# Editing a minibinder against a bacterial COQ10 START domain protein

The target is a bacterial protein annotated as a coenzyme Q-binding protein with a COQ10 START domain. The site combines a largely hydrophobic helix and loop with neighbouring strands, edged by polar side chains.

Target sequence: MPDVTVEREIVGVSAERVWTIARNLLDYPKFMEQVISVEQCDIPGVAHATAWVVLFNGNELQWTEADEYFDAVHRMTFEQISGDLAEWTGSFETIESGNSVIARYSVTFDLGVPALSHILHPLGEKAIRDNCGQMLREIEARSRHEDARA

Starting binder, 63 residues with three helices: MRRRRRGLTAEERRRQERILELLQELGKVIGMDDDIVEEIFERIDDFDERVIRILQMALDAAR

Backbone model:
């Protein structure tokens, strides 16, 4: 299964601050240009489900996912329930490293077009890496905005 | 010859034609021969709108 891991080192902001911003999925459309919408949805048997519309290289993809939160260890997981991909499963976490915080996305994906998998895999990986990298930059920027008052 | 096209609804035909068009455009960008594009198209068995969105995303990522 193809994996993408994207990391960003964030200096001068607490791990708790970064985590609090990152876990607030419903707020993403307010500060992430590529995230068109995130809405809570009610799916039987799923404690936390969200519906997403996100731009990847300017093209809308949409899905619903199940989200799980592990606040004590600053980790959340997501798994697509339905949508445009065949597989979209991953995690976000923050890790304290000296005076910095490592924010990390890890994603396993399958675009769901088997006849094209060899061709599409590197293109999909690039699109996902670019999107995740942009999300991490926007989380950092959001985390610094209110810290300017410290 | 495109045997999969017989017995298709108008909407199914539209989606297949769009997917072929996107594959041809992708092939031009990444350097695939027309024969390879046709072979790939013959092996696609799901012509849903999501495939069009995935191909469009891939094409734009390649450009």
């Amino acid at each position: 299964m193809p994996d993408v891991t994207v990391e960003r080192e964030i200096v001068g902001v607490s791990a708790e601050r970064v985590w609090t911003i990152a876990r607030n999925l419903l707020d993403y459309p307010k500060f992430m240009e590529q995230v068109i919408s995130v809405e809570q949805c009610d799916i039987p048997g799923v404690a936390h489900a969200t519906a997403w519309v996100v731009l990847f290289n300017g093209n809308e993809l949409q899905w619903t996912e199940a989200d799980e939160y592990f606040d004590a260890v600053h980790r959340m997981t997501f798994e697509q329930i339905s949508g445009d991909l065949a597989e979209w499963t991953g995690s976000f976490e923050t890790i304290e490293s000296g005076n910095s915080v490592i924010a990390r996305y890890s994603v396993t994906f399958d675009l769901g077009v088997p006849a094209l998998s060899h061709i599409l895999h590197p293109l999909g990986e690039k699109a996902i890496r670019d999107n995740c990298g942009q999300m991490l930059r926007e989380i950092e920027a959001r985390s610094r905005h209110e810290d300017a008052r410290a | 010859m495109r045997r999969r096209r017989r017995g298709l609804t108008a909407e199914e035909r539209r989606r297949q034609e769009r997917i072929l068009e996107l594959l041809q455009e992708l092939g031009k960008v990444i350097g695939m021969d027309d024969d390879i594009v046709e072979e790939i198209f013959e092996r696609i068995d799901d012509f849903d709108e999501r495939v069009i969105r995935i191909l469009q995303m891939a094409l734009d990522a390649a450009r």

All structures and outcomes here come from computation, not measurement. Each variant is made from, and compared with, the template, meaning the best design so far.

## Aspartate in place of Ala61

Binder Ala61, in helix 3, touches target Leu123. What does a negative charge do here?

Predicted affinity decreases, and the edit is dropped. Aspartate meets target Ala127 and forms a salt bridge with Lys126, but repulsion from nearby Asp130 and the lost Leu123 contact may outweigh that.

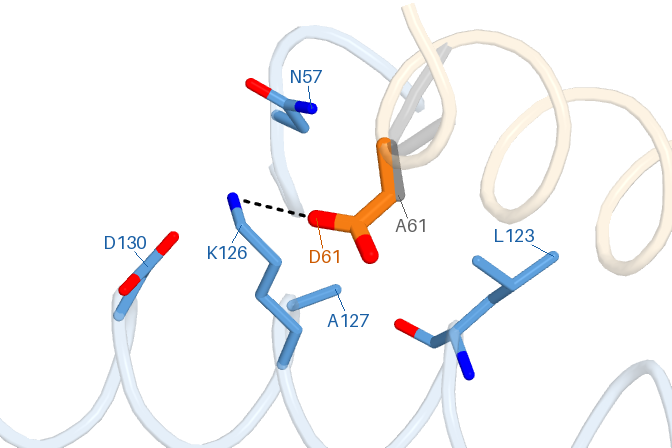
Aspartate (orange) in place of Ala61 (gray), with target Leu123, Lys126, Ala127 and Asp130 (blue). Throughout, dashed lines are the polar contacts of just the one model drawn; the description keeps to bonds found in a majority of the models.

## Phenylalanine in place of Leu26

Binder Leu26, in helix 1, only grazes target Ile119, Leu120 and Leu123. How does an aromatic ring compare?

It ranks about the same, so leucine stays. The ring engages all three, and binder Ile30 reaches target Ile119, but the added contact brings no predicted gain.

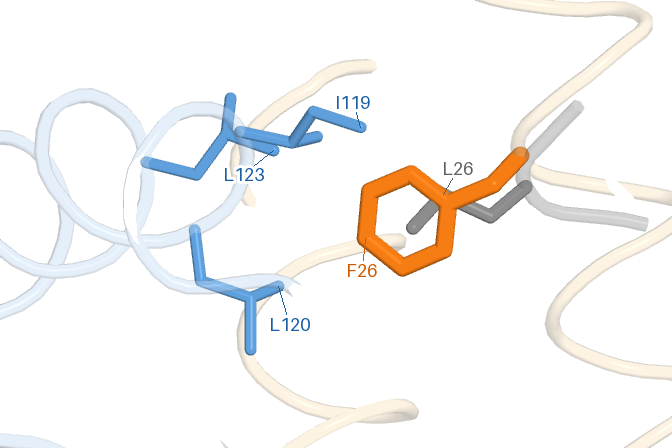
Phenylalanine in place of Leu26, with target Ile119, Leu120 and Leu123.

## Threonine in place of Ala61

What if binder Ala61, beside target Leu123, becomes threonine?

The edit is predicted to improve binding and enters the template. Threonine keeps target Leu123, adds Lys126 and Ala127, and hydrogen-bonds to Asn57, while binder Met57 gains target Asn59. A compact side chain bearing both methyl and hydroxyl probably suits this partly polar edge.

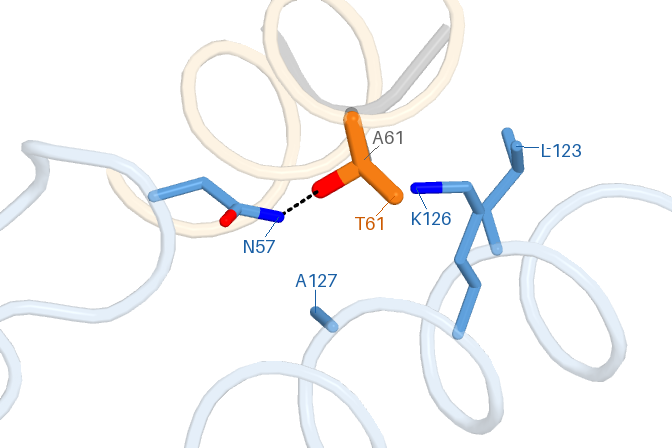
Threonine in place of Ala61, with target Asn57, Leu123, Lys126 and Ala127.

## Tryptophan in place of Thr61, phenylalanine in place of Ala62

Binder Thr61 links target Asn57 with the target helix, and binder Ala62 touches Leu123 there. What follows when both turn aromatic?

The variant ranks far lower and is discarded. Phenylalanine retains target Leu123, but tryptophan trades all of threonine's contacts for Leu120. Binder Met57 loses target Phe56, Leu111 and Ala127, suggesting that the combined bulk displaces helix 3.

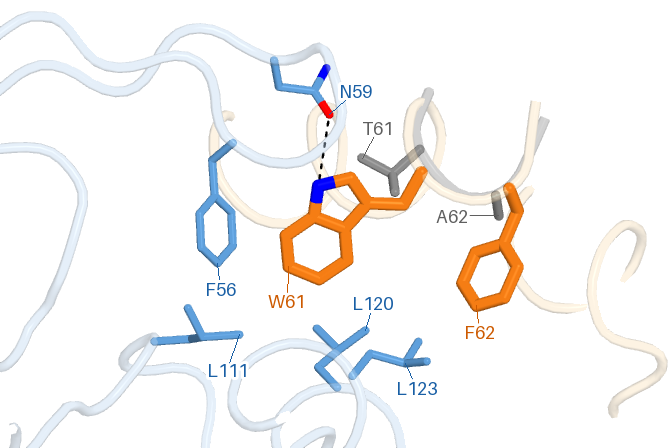
Tryptophan and phenylalanine in place of Thr61 and Ala62, the old binder overlaid on the new pose, with target Phe56, Leu120 and Leu123.

## Valine in place of Ile40, arginine in place of Gln56

Binder Ile40, in helix 2, rests against target Leu116, and binder Gln56, in helix 3, against target Asn59. How do valine and arginine fare?

Predicted affinity increases, and both edits are carried forward. Valine keeps target Leu116, and arginine makes a backbone hydrogen bond with Asn59, which binder Met57 no longer touches. That bond may contribute, but neither edit is tested alone.

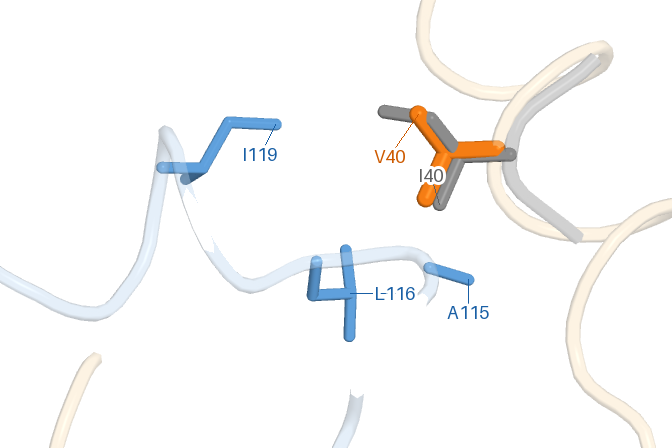
Valine in place of Ile40, with target Ala115, Leu116 and Ile119.

## Tyrosine in place of Val40, alanine in place of Asp60

Binder Val40 touches target Leu116, while binder Asp60 hydrogen-bonds to target Asn59. What comes of enlarging one and trimming the other?

This variant ranks higher and becomes the template. Tyrosine spans target Leu116 and Ile119, while alanine gives up the hydrogen bond. Binder Leu26, Ile30 and Ile44 settle against target Leu123, Ile119 and Leu116, respectively. Broader hydrophobic burial is a plausible cause, though the edits' effects cannot be separated.

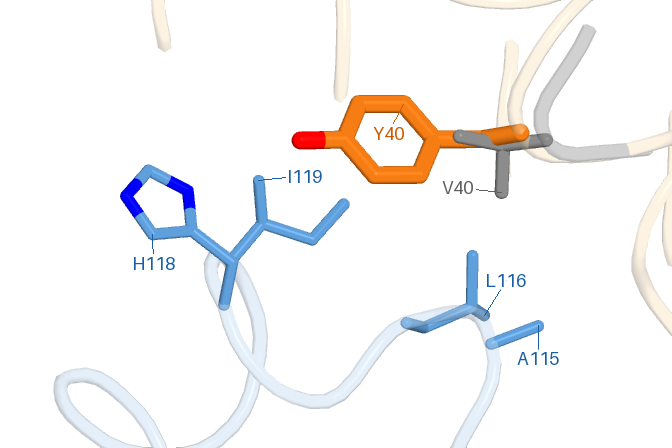
Tyrosine in place of Val40, with target Leu116, His118 and Ile119.

## Isoleucine in place of Met32, proline in place of Asp33

In a binder loop, Met32 touches target Ile119, and its neighbour Asp33 has no lasting target contact. Do stiffer residues matter here?

Predicted affinity holds about level, and the template stands. Isoleucine keeps the contact and proline makes no steady one, so the interface seems little altered.

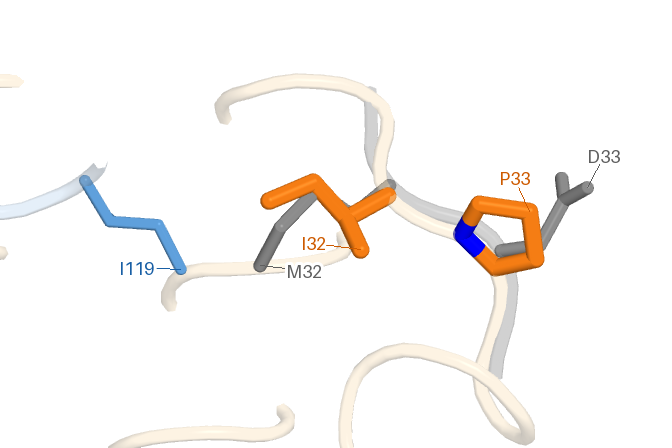
Isoleucine and proline in place of Met32 and Asp33, with target Ile119.

## Methionine in place of Leu26

Binder Leu26 now lies against target Leu123. What does flexible methionine do?

It is expected neither to help nor to hurt, and is not kept. Methionine adds target Leu120 while binder Ile30 loses target Ile119, perhaps an even trade.

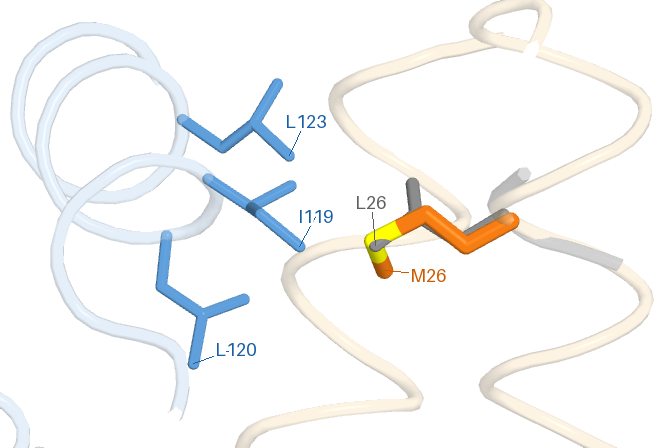
Methionine in place of Leu26, with target Ile119, Leu120 and Leu123.

## Methionine in place of Leu23, isoleucine in place of Arg50

Binder Leu23, in helix 1, touches target Leu116. Binder Arg50, in helix 3, hydrogen-bonds to the target backbone at Asp84, Leu111 and Gly112. How do two nonpolar replacements compare?

The pair is predicted to impair binding and is left behind. Methionine keeps target Leu116, but isoleucine merely touches Asp84, and binder Ile30 and Leu55 lose contacts. The missing hydrogen bonds are the likeliest cause, although that edit is not isolated.

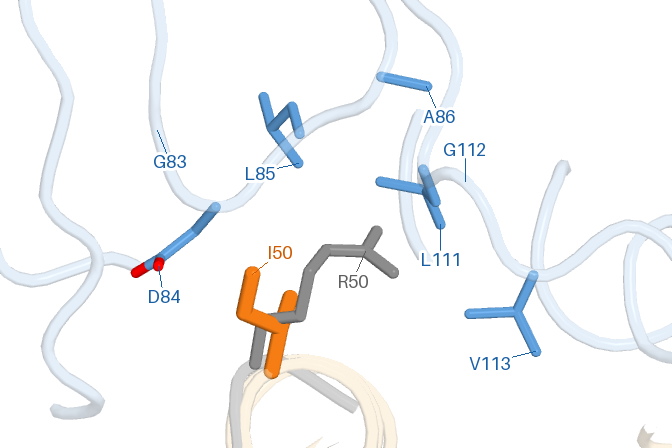
Isoleucine in place of Arg50, with target Asp84, Leu111 and Gly112.

## Leucine in place of Thr61

Binder Thr61 hydrogen-bonds to target Asn57 and touches Leu123, Lys126 and Ala127. What happens with a larger, nonpolar side chain?

The variant is less likely to bind, by the model, so threonine stays. Leucine touches the same residues but cannot make the hydrogen bond. Binder Leu26 and Leu55 also lose contacts, so both polarity and size may matter.

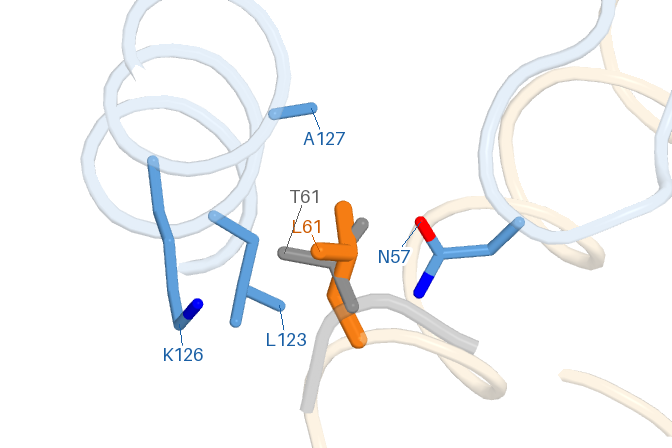
Leucine in place of Thr61, with target Asn57, Leu123, Lys126 and Ala127.

## Isoleucine in place of Met32

Binder Met32 leans on target Ile119. What does isoleucine do on its own?

The ranking hardly moves, and methionine remains. Isoleucine only brushes target Ile119, suggesting that this loop contact contributes little.

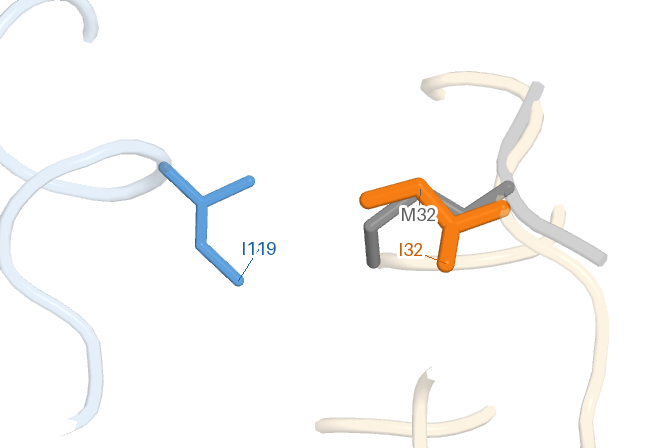
Isoleucine in place of Met32, with target Ile119.

## Isoleucine in place of Tyr40, tryptophan in place of Met57

Binder Tyr40 covers target Leu116 and Ile119, and binder Met57 sits among target Phe56, Leu111 and Ala127. What if the first shrinks and the second grows?

Predicted affinity decreases sharply, and neither edit is kept. Isoleucine exchanges target Ile119 for Ala115. Tryptophan adds target Asn59, Leu61, Leu123 and Gly124, yet binder Leu26, Ile44 and Val51 lose contacts. The large ring may wedge the surfaces apart, and removing tyrosine may add to the cost.

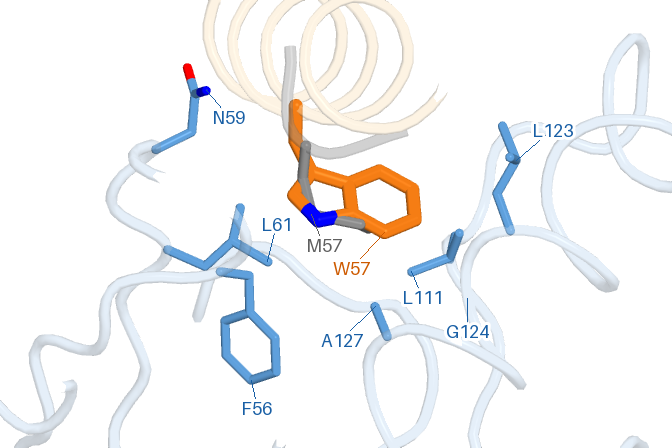
Tryptophan in place of Met57, with target Phe56, Leu111, Leu123 and Ala127.

## Valine in place of Arg43

Binder Arg43, in helix 2, skims target Ala115. Does a short, uncharged residue change anything?

Predicted binding is essentially unchanged, and arginine stays. Valine also just skims target Ala115, and binder Ile30 loses target Ile119. The position appears peripheral.

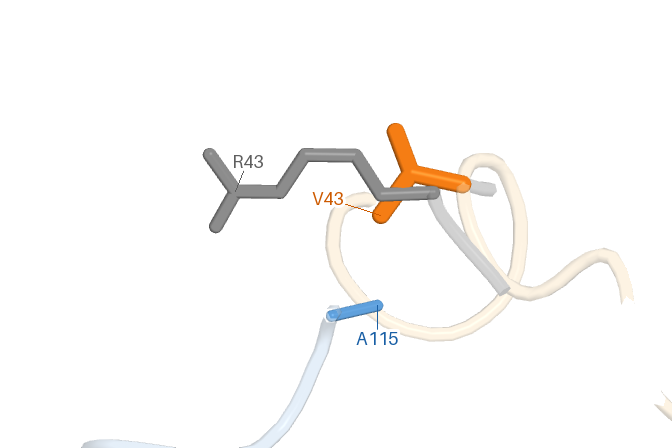
Valine in place of Arg43, with target Ala115.

## Tryptophan in place of Leu23, tyrosine in place of Arg56

Binder Leu23 touches target Leu116, and in this template binder Arg56 scarcely reaches target Asn59. How do aromatic residues fare at both?

The variant ranks alongside the template and is not adopted. Tryptophan adds target Ile119 as binder Ile30 loses it, and tyrosine lies against target Asn59. These positions seem to have room for bulk without rewarding it.

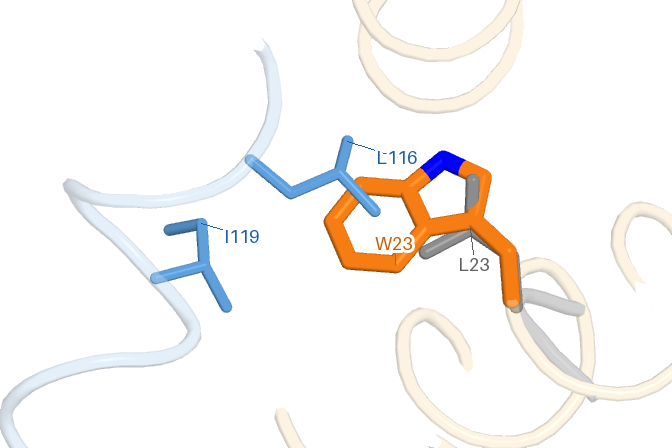
Tryptophan in place of Leu23, with target Leu116 and Ile119.

## Lysine in place of Arg56

Binder Arg56 makes only glancing contact with target Asn59. What about another positive side chain?

Predicted affinity is about equal, so the template stands. Lysine contacts target Asn59 more fully, while binder Leu55 loses target Leu120. Arginine itself seems dispensable here.

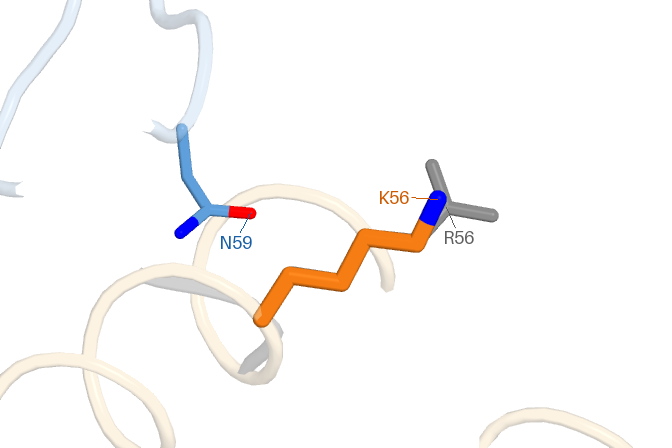
Lysine in place of Arg56, with target Asn59.

## Tyrosines in place of Arg53 and Ala58

In helix 3, binder Arg53 forms a salt bridge with target Asp84, and binder Ala58 touches target Leu123. What do two tyrosines do?

They are expected to hurt greatly and are dropped. Binder Tyr53 replaces the salt bridge with a hydrogen bond to the backbone of target Glu60. Binder Tyr58 meets target Leu111, Leu120, Leu123 and Gly124. Binder Arg50 loses its bonds to target Leu111 and Gly112, so crowding may compound the loss of the charge pair.

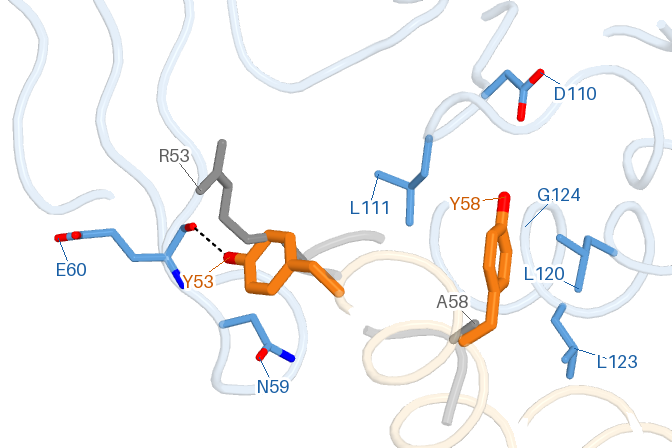
Tyrosines in place of Arg53 and Ala58, with target Glu60, Leu111, Leu120 and Leu123.

## Lysine in place of Leu26, methionine in place of Arg50

Binder Leu26 touches target Leu123, and binder Arg50 bonds to the target backbone at Asp84, Leu111 and Gly112. What if the first gains a charge and the second loses one?

The variant is far less likely to bind, by the model, and is discarded. No reliable bound arrangement emerges, so contacts cannot explain the result. A charge beside hydrophobic residues and the loss of arginine's hydrogen bonds could both contribute.

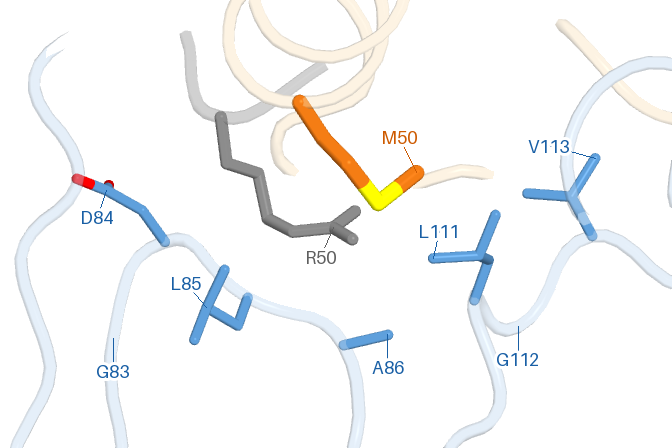
Methionine in place of Arg50, with target Asp84, Leu111 and Gly112.

## The resulting design

The best design carries Tyr40, Arg56, Ala60 and Thr61. It ranks far higher than the start, and its interface is predicted with confidence.

Final sequence: MRRRRRGLTAEERRRQERILELLQELGKVIGMDDDIVEEYFERIDDFDERVIRILRMALATAR

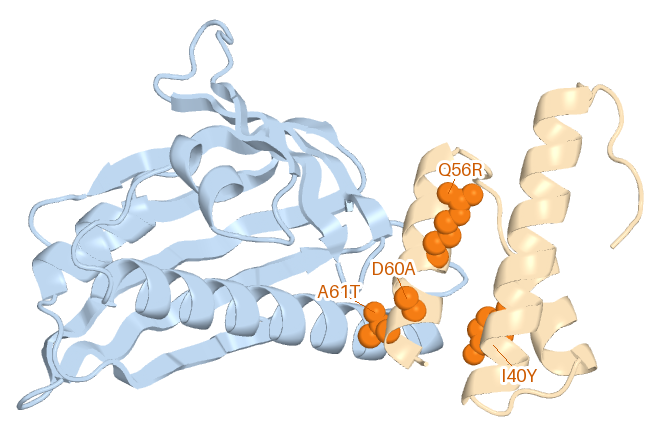
The final complex, with the target pale blue, the binder pale orange and side chains that differ from the start as orange spheres.

## What this target wants from a binder

The predictions favor a closely fitting helix 3 with polar anchors toward either end. Binder Arg50 bonds to the target backbone and binder Arg53 pairs with target Asp84, although each was replaced only alongside another edit. At binder position 61, threonine, bonded to target Asn57, outranks alanine, aspartate and leucine.

Along that helix, the favored design places nonpolar Val51, Ile54, Leu55 and Met57 over target Phe56, Leu111, Val113 and Leu120, with the binder's small Ala58 and Ala62 against target Leu123. Binder Tyr40 and nearby hydrophobic residues cover target Leu116 and Ile119. Binder positions 23, 26 and 32 appear to tolerate other hydrophobic side chains, and 43 and 56 also accept change.

The predictions argue against removing the anchoring arginines, placing a negative charge near target Asp130, or, less certainly, charging binder position 26. Every variant with an aromatic ring at binder position 57, 58, 61 or 62 ranks far lower. All were paired edits, but together they suggest that extra local contact is not worth disturbing the rest of the interface.